User: Which surface does this nanobody cover on NrdI, the class Ib ribonucleoside-diphosphate reductase assembly flavoprotein from Bacilli?

Target sequence: MKIAYFSVTGQTRRFIKKLALPADEVYEIDPTGTFKEFDEPFVLITPTYEDNITEPVRDFLDTGANATYLKGIVGTGNRNFAQLFIFTARDLARDYQVPIIYAFEFNGTPKDVTNFKKAVKKLESQND

Starting nanobody: EVQLVESGGGVVQPGGSLRLSCAASGFTYPIQQMYWYRQAAGIERELIASILKTDYQDYVDSVKGRFTISRDNSENTMYLQMNSLRAEDTGLYYCAADTSDPDNDDDGPLYWGQGTLVTVSS

Predicted starting complex, target first:
């Protein structure tokens, strides 16, 4: 399963480094460049910010056929926001009709890395 | 040049203990976070423990309570005390280091050691 991600302050990027995946398995959404057009299934990891900051994520998903290849969303945030925890991921999951498969805080713990990989494997087995 | 060198691997019986070390050298910036990964044959590399410069520690559930990560910032050395070893702990153990400063949004590569082999067999 390919991974697309967005990182504002580097926290999401640090989580990606901890996954220790081959470079061709991950894609950083760069708001200053041309967006990749996926032609195979992927999951999205997104931080939680106001819409004007996370707008590049929607622009990416609306590029080419990316929305049709998106299979799940992972949200990162801060649990101190209580009911607003991972609201960016929740809004995207609603709008693009895909499940949230995992959530964590900041750059994630070793447990979050393990649980993320389990959630992706579960999603892959459901999309045979 | 940046180097991470693991040591302390070996063969032990189930229930035994080992202490792994990771010596870091050649860094021009303070190491912010250090990690232990392990890789069993035919399985992807697994992050099992992390430690911040401030000594805040985190573990996966499968090693929590049995393994203890620690670091000596004055010598840039990290340790993994492994107790109550099980056959499923067998694998190649890697240390890794991150010099990225979370407070300054500075981002750099994750540096890797070559690994030290741990075999737990009855």
């Amino acid at each position: 399963m390919k991974i697309a991600y967005f990182s504002v302050t580097g926290q999401t990027r640090r989580f990606i480094k901890k996954l220790a995946l081959p470079a061709d398995e991950v894609y950083e959404i760069d708001p200053t460049g041309t967006f990749k057009e996926f032609d195979e299934p992927f999951v999205l990891i997104t931080p939680t910010y106001e819409d004007n900051i996370t707008e590049p994520v929607r622009d990416f998903l609306d590029t080419g056929a990316n929305a049709t290849y998106l299979k799940g969303i992972v949200g990162t945030g801060n649990r101190n926001f209580a009911q607003l925890f991972i609201f960016t991921a929740r809004d995207l999951a609603r709008d693009y009709q895909v499940p949230i498969i995992y959530a964590f805080e900041f750059n994630g713990t070793p447990k979050d890395v393990t649980n993320f990989k389990k959630a992706v494997k579960k999603l892959e087995s459901q999309n045979d | 040049e940046v180097q991470l060198v693991e040591s302390g691997g070996g063969v032990v019986q189930p229930g035994g203990s080992l202490r792994l070390s990771c010596a870091a050298s050649g860094f021009t910036y303070p190491i912010q976070q250090m990690y232990w990964y392990r890789q069993a044959a035919g399985i992807e590399r697994e992050l099992i423990a992390s430690i911040l410069k401030t000594d805040y520690q985190d573990y996966v559930d499968s090693v929590k309570g049995r393994f203890t990560i620690s670091r000596d910032n004055s010598e840039n050395t990290m340790y993994l005390q492994m107790n109550s070893l099980r056959a499923e702990d067998t694998g190649l153990y890697y240390c890794a280091a991150d010099t990225s400063d979370p407070d300054n949004d500075d981002d750099g590569p994750l540096y890797w050691g070559q690994g030290t082999l741990v075999t737990v067999s009855s």

Reply: It mainly covers two helical stretches of the target, one bearing Arg13, Arg14, Lys17 and Lys18, the other Pro110, Lys111, Val113 and Lys117. The surface is rich in positive charge, with a nonpolar patch around Pro110. The binder's CDR1 and CDR3 lie against the first stretch, CDR2 lies against the second, and framework residues reach both. Numbering is sequential along each chain, with no antibody scheme. All structures and outcomes here are computed, and none is measured.

User: What does the mutation G108D in CDR3 do?

Reply: It is predicted to be very harmful. In the starting design, our incumbent, binder Gly108 makes a backbone hydrogen bond to target Lys17. With aspartate, the binder cannot be placed reliably, so there are no new contacts to read. An acid near lysine looks attractive, but the loop may need glycine's small size or backbone freedom here.

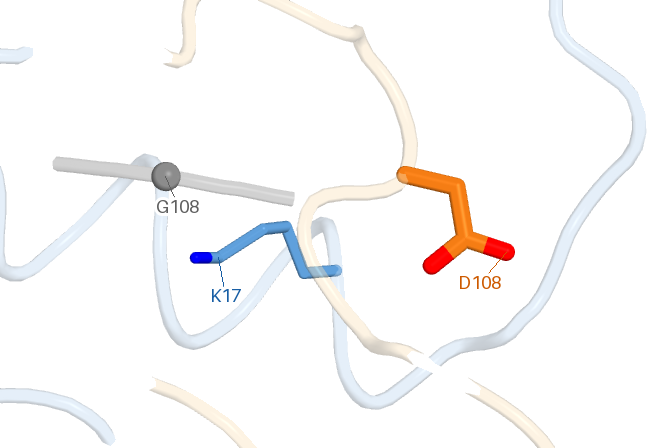
G108D laid onto the incumbent's pose near target Lys17, with the old side chain in gray, the new in orange and target residues in blue. These views use one predicted model apiece and draw its polar contacts as dashes; some don't hold up in repeat predictions, and the text doesn't count them.

User: How about D107P with L110H, both in CDR3?

Reply: This candidate underperforms badly in silico. Binder Asp107 only grazes target Arg13, Arg14 and Lys17, while binder Leu110 rests against Lys17. The mutant has no dependable binding arrangement. Histidine may suit lysine's hydrocarbon stem less well than leucine, and proline restricts the backbone, but their effects cannot be separated here.

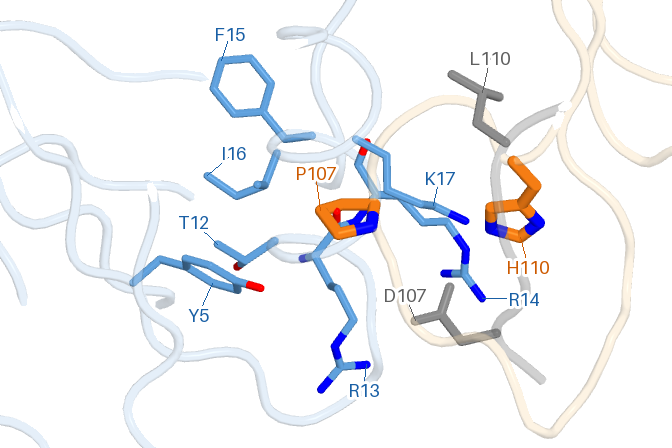
D107P and L110H laid onto the incumbent's pose, with target residues including Arg13, Arg14 and Lys17.

User: And Y59L in CDR2?

Reply: It gives a far poorer predicted binder. Binder Tyr59 just brushes target Pro110, yet with leucine the binding geometry becomes uncertain. So faint a contact does not explain the result; the ring might instead support the nanobody's own structure.

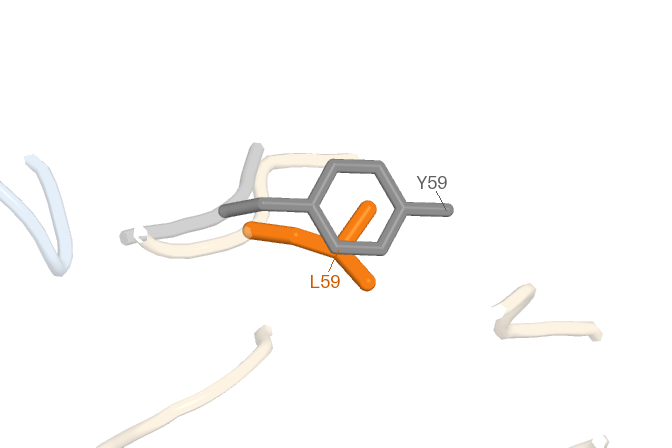
Y59L, with no target residue near enough to be drawn.

User: What happens when CDR3 takes D105T and G108D together?

Reply: The pair is expected to reduce affinity sharply. In the incumbent, Asp105 lies against target Thr9 and the Gly108 backbone bonds to target Lys17, whereas the candidate finds no convincing placement. G108D is already very damaging alone, so this shows only that threonine does not rescue it.

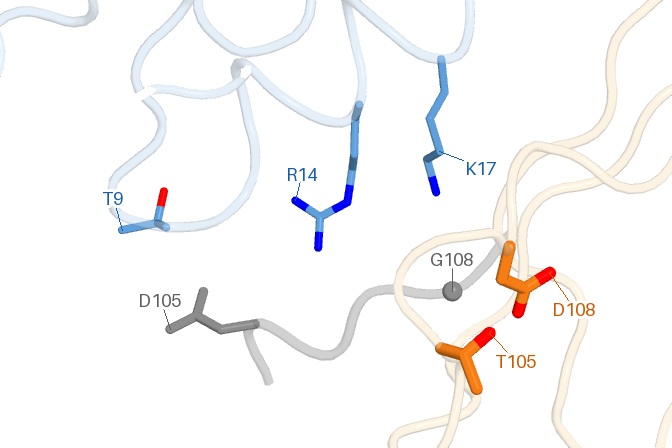
D105T and G108D overlaid on the incumbent's pose beside target Thr9, Arg14 and Lys17.

User: How does D106Y, in the same loop, fare?

Reply: It underperforms the incumbent by a wide margin in silico. Binder Asp106 has only marginal contact with target Arg14, and the tyrosine version yields no trustworthy complex. Losing a negative charge near a basic surface may matter, as may the added bulk, but the contacts do not settle it.

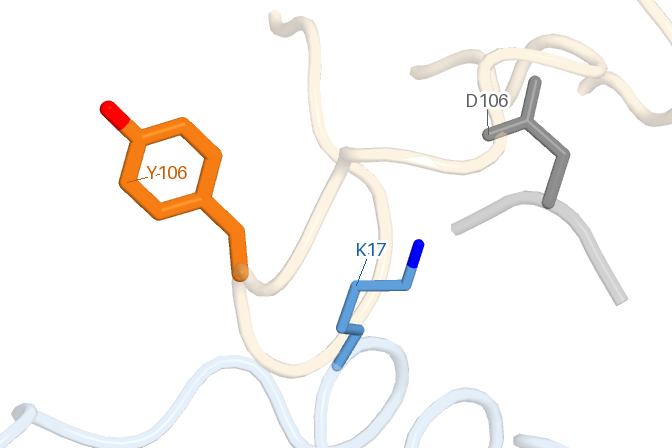
D106Y laid onto the incumbent's pose, with target Lys17.

User: What about D58I and Y59N in CDR2?

Reply: Together they are predicted to be strongly harmful. Binder Asp58 sits against target Thr109 and Pro110, with binder Tyr59 at the fringe of that patch. Where their replacements would sit is unclear. The result echoes Y59L, so losing the tyrosine could be enough, and the effect of isoleucine remains unknown.

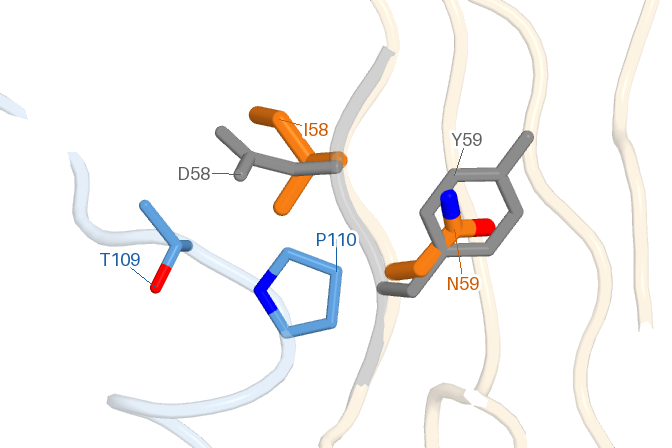
D58I and Y59N overlaid on the incumbent's pose next to target Thr109 and Pro110.

User: What does Y35W do in CDR1?

Reply: A large drop in affinity is expected. Binder Tyr35 leans on target Lys18, and with tryptophan no clear binding mode emerges. Aromatic rings can lie well along a lysine side chain, but this space may be too tight for a double ring.

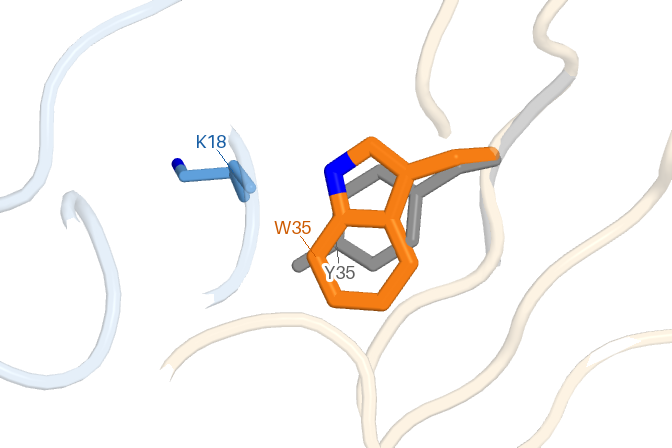
Y35W laid onto the incumbent's pose beside target Lys18.

User: And D107P with P109G in CDR3?

Reply: This is a poorer predicted binder. Binder Asp107 skims target Arg13, Arg14 and Lys17, binder Pro109 skims Lys17, and the candidate's position on the target is unresolved. Moving a proline and adding a glycine probably alters the loop's preferred shape, though neither mutation can be blamed individually.

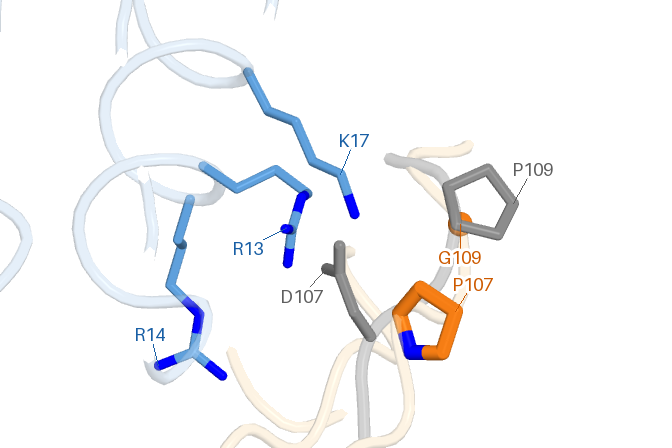
D107P and P109G with target Arg13, Arg14 and Lys17.

User: How does D98N in CDR3 compare?

Reply: It is predicted to be highly harmful. Binder Asp98 forms a salt bridge with target Lys17, while the asparagine candidate has no reliable fit to the target. Asparagine is nearly the same size but neutral, which suggests that the charge is what counts.

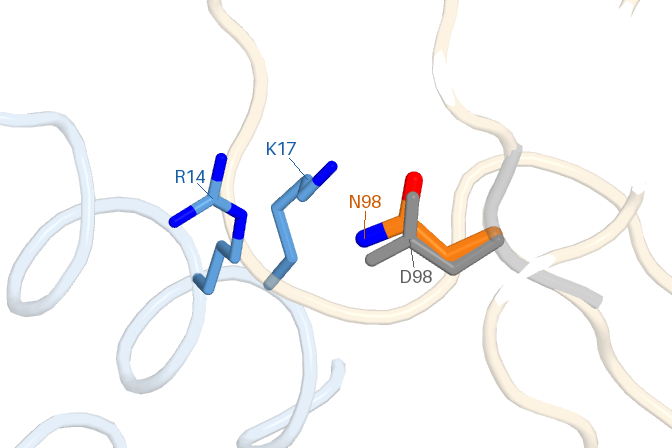
D98N overlaid on the incumbent's pose near target Arg14 and Lys17.

User: What about S50W in CDR2?

Reply: It underperforms severely in silico, leaving the starting design as the incumbent. Binder Ser50 nestles against target Pro110, and the tryptophan version cannot be positioned with any certainty. A large ring probably crowds a spot where the two proteins already meet closely.

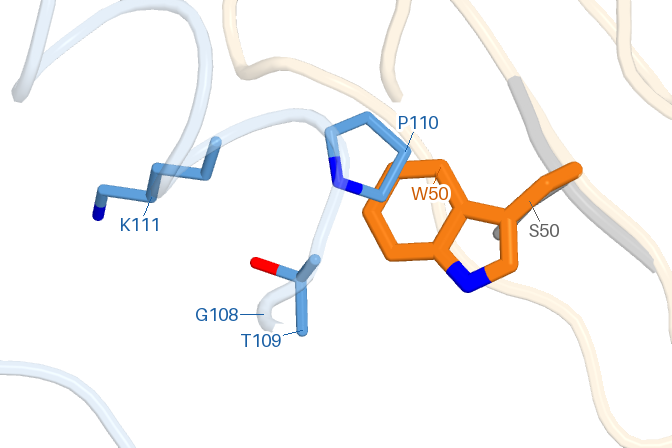
S50W laid onto the incumbent's pose, with target Gly108, Thr109, Pro110 and Lys111.

User: What does Q33E do in CDR1?

Reply: It is expected to enhance affinity, and this candidate becomes the incumbent. Binder Gln33 lightly touches target Asn107, whereas Glu33 lightly touches target Lys18. Neither contact is substantial, so the likeliest explanation is general attraction: glutamate adds negative charge near a basic helix with almost no change in size.

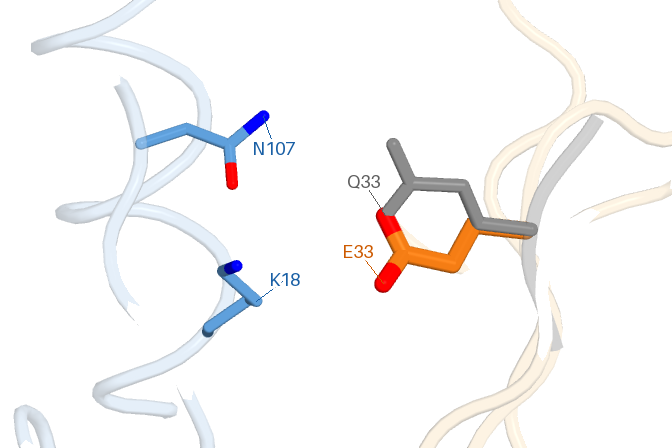
Q33E with target Lys18 and Asn107.

User: With Q33E in place, how do L52A in CDR2 and P109G in CDR3 fare?

Reply: The pair outperforms the incumbent in silico, and both mutations are carried forward. Binder position 52 has no consistent target contact as either leucine or alanine. Binder Pro109 also has none in this background, and Gly109 only grazes target Lys17. Meanwhile, hydrogen bonds to Lys17 from binder Ser100 and the Gly108 backbone disappear. The contacts do not explain the gain; glycine may let the loop settle differently, but either mutation could be responsible.

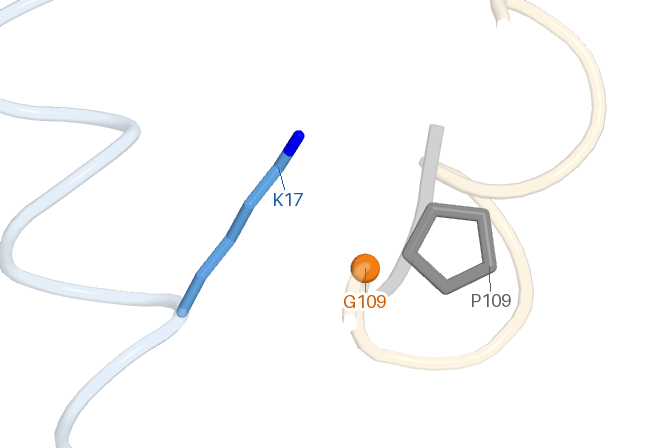
P109G beside target Lys17.

User: What happens on adding Q57A in CDR2 and D107P in CDR3?

Reply: They are predicted to be helpful, making this candidate the incumbent. Binder position 57 makes no lasting contact before or after. Binder Asp107 has none at this stage either, but Pro107 packs against target Val26, a suitable nonpolar partner. Elsewhere, binder Glu33 gains packing against target Arg14 and a hydrogen bond to target Asn107.

The new packing makes proline a plausible contributor, although Q57A is not ruled out. D107P with P109G underperforms in the starting design, so the value of those loop residues appears to depend on the mutations around them.

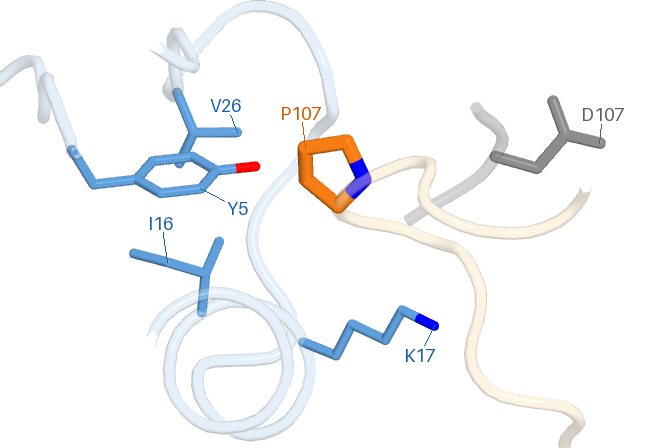
D107P, with the previous binder laid onto the new pose, near target Tyr5, Ile16, Lys17 and Val26.

User: How about D98N with N104Y in CDR3?

Reply: That candidate is a much poorer predicted binder. In the incumbent, Asp98 forms salt bridges with target Arg14 and Lys17 and packs against Lys17, whereas Asn98 scarcely reaches either. Binder Tyr104 keeps the backbone hydrogen bond that Asn104 makes to Lys17. Binder Glu33 also loses its hold on the target: the packing against Arg14, a salt bridge with Lys18 and the hydrogen bond to Asn107. Given the earlier result for D98N alone, the missing charge is the likely cause, though tyrosine may contribute.

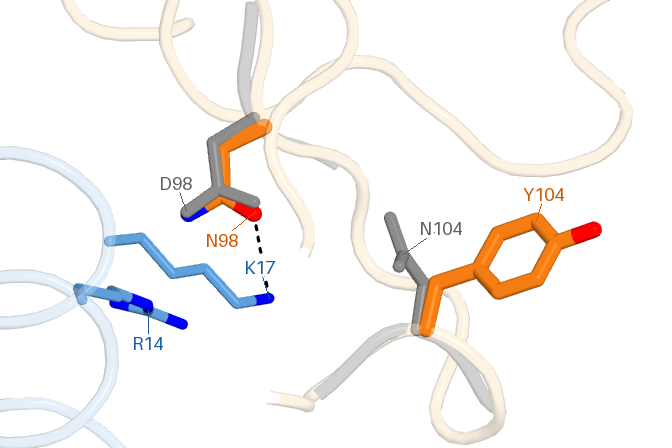
D98N and N104Y with target Arg14 and Lys17.

User: And S50Y in CDR2 with N104R in CDR3?

Reply: These are expected to reduce affinity greatly, so the incumbent stays. Binder Tyr50 still meets target Pro110, as serine does, and binder Arg104 retains the backbone hydrogen bond to target Lys17. However, binder Asp58 loses its packing against Pro110. The ring may displace that neighbour, consistent with the crowding inferred for S50W, and arginine brings positive charge toward a positive surface. Either or both could account for the decline.

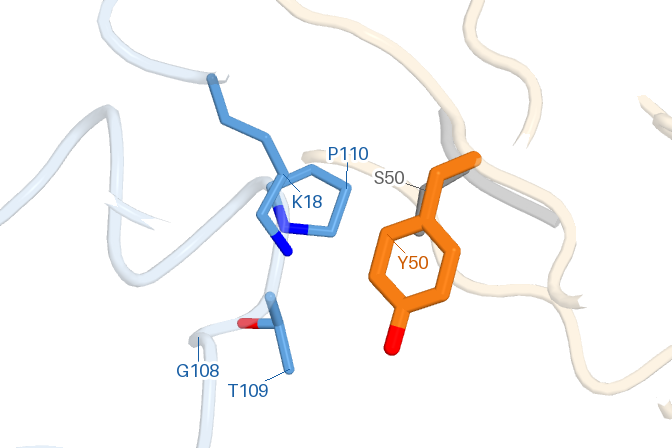
S50Y with target Lys18, Gly108, Thr109 and Pro110.

User: Which design comes out best overall?

Reply: The one carrying Q33E, L52A, Q57A, D107P and P109G. It far outperforms the starting design in silico, and its interface is predicted with confidence.

Its sequence: EVQLVESGGGVVQPGGSLRLSCAASGFTYPIQEMYWYRQAAGIERELIASIAKTDYADYVDSVKGRFTISRDNSENTMYLQMNSLRAEDTGLYYCAADTSDPDNDDPGGLYWGQGTLVTVSS

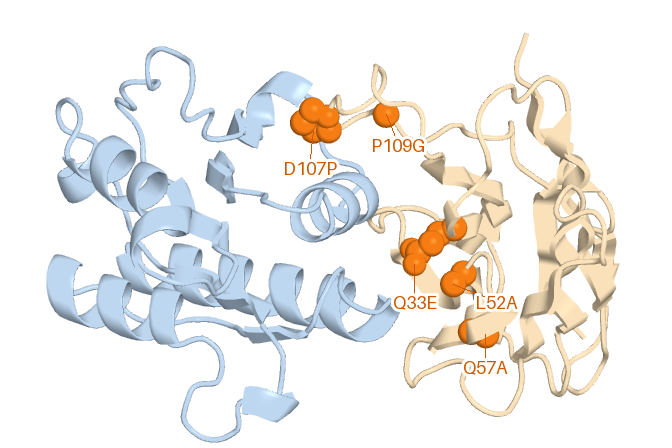
The whole final complex, with the target in pale blue, the binder in pale orange and side chains that differ from the start as orange spheres.

User: So what does this target want from a binder?

Reply: The predictions favor well-placed acids facing its basic residues. Binder Asp98 pairs with target Arg14 and Lys17, and binder Glu33 with target Lys18, and single mutations support both charges. Framework Asp61 pairs with target Lys111, though no candidate tests it.

Around those charges, they favor close packing. Binder Tyr35 and Leu110 lie along target Lys18 and Lys17 respectively, and binder Tyr37 bonds to the Lys18 backbone. Binder Leu47, Ser50, Asp58 and Val60 surround target Pro110, with a small side chain apparently preferred at 50. Nonpolar binder Pro107 and Trp112 meet target Val26 and Ala20, although the proline is favored only in combination with other mutations.

In the binder, the predictions argue against neutralizing Asp98, enlarging Tyr35 to tryptophan, putting large rings at 50 or 106, and replacing Gly108 with aspartate. They also favor keeping Tyr59, since even a residue with little target contact can be costly to change.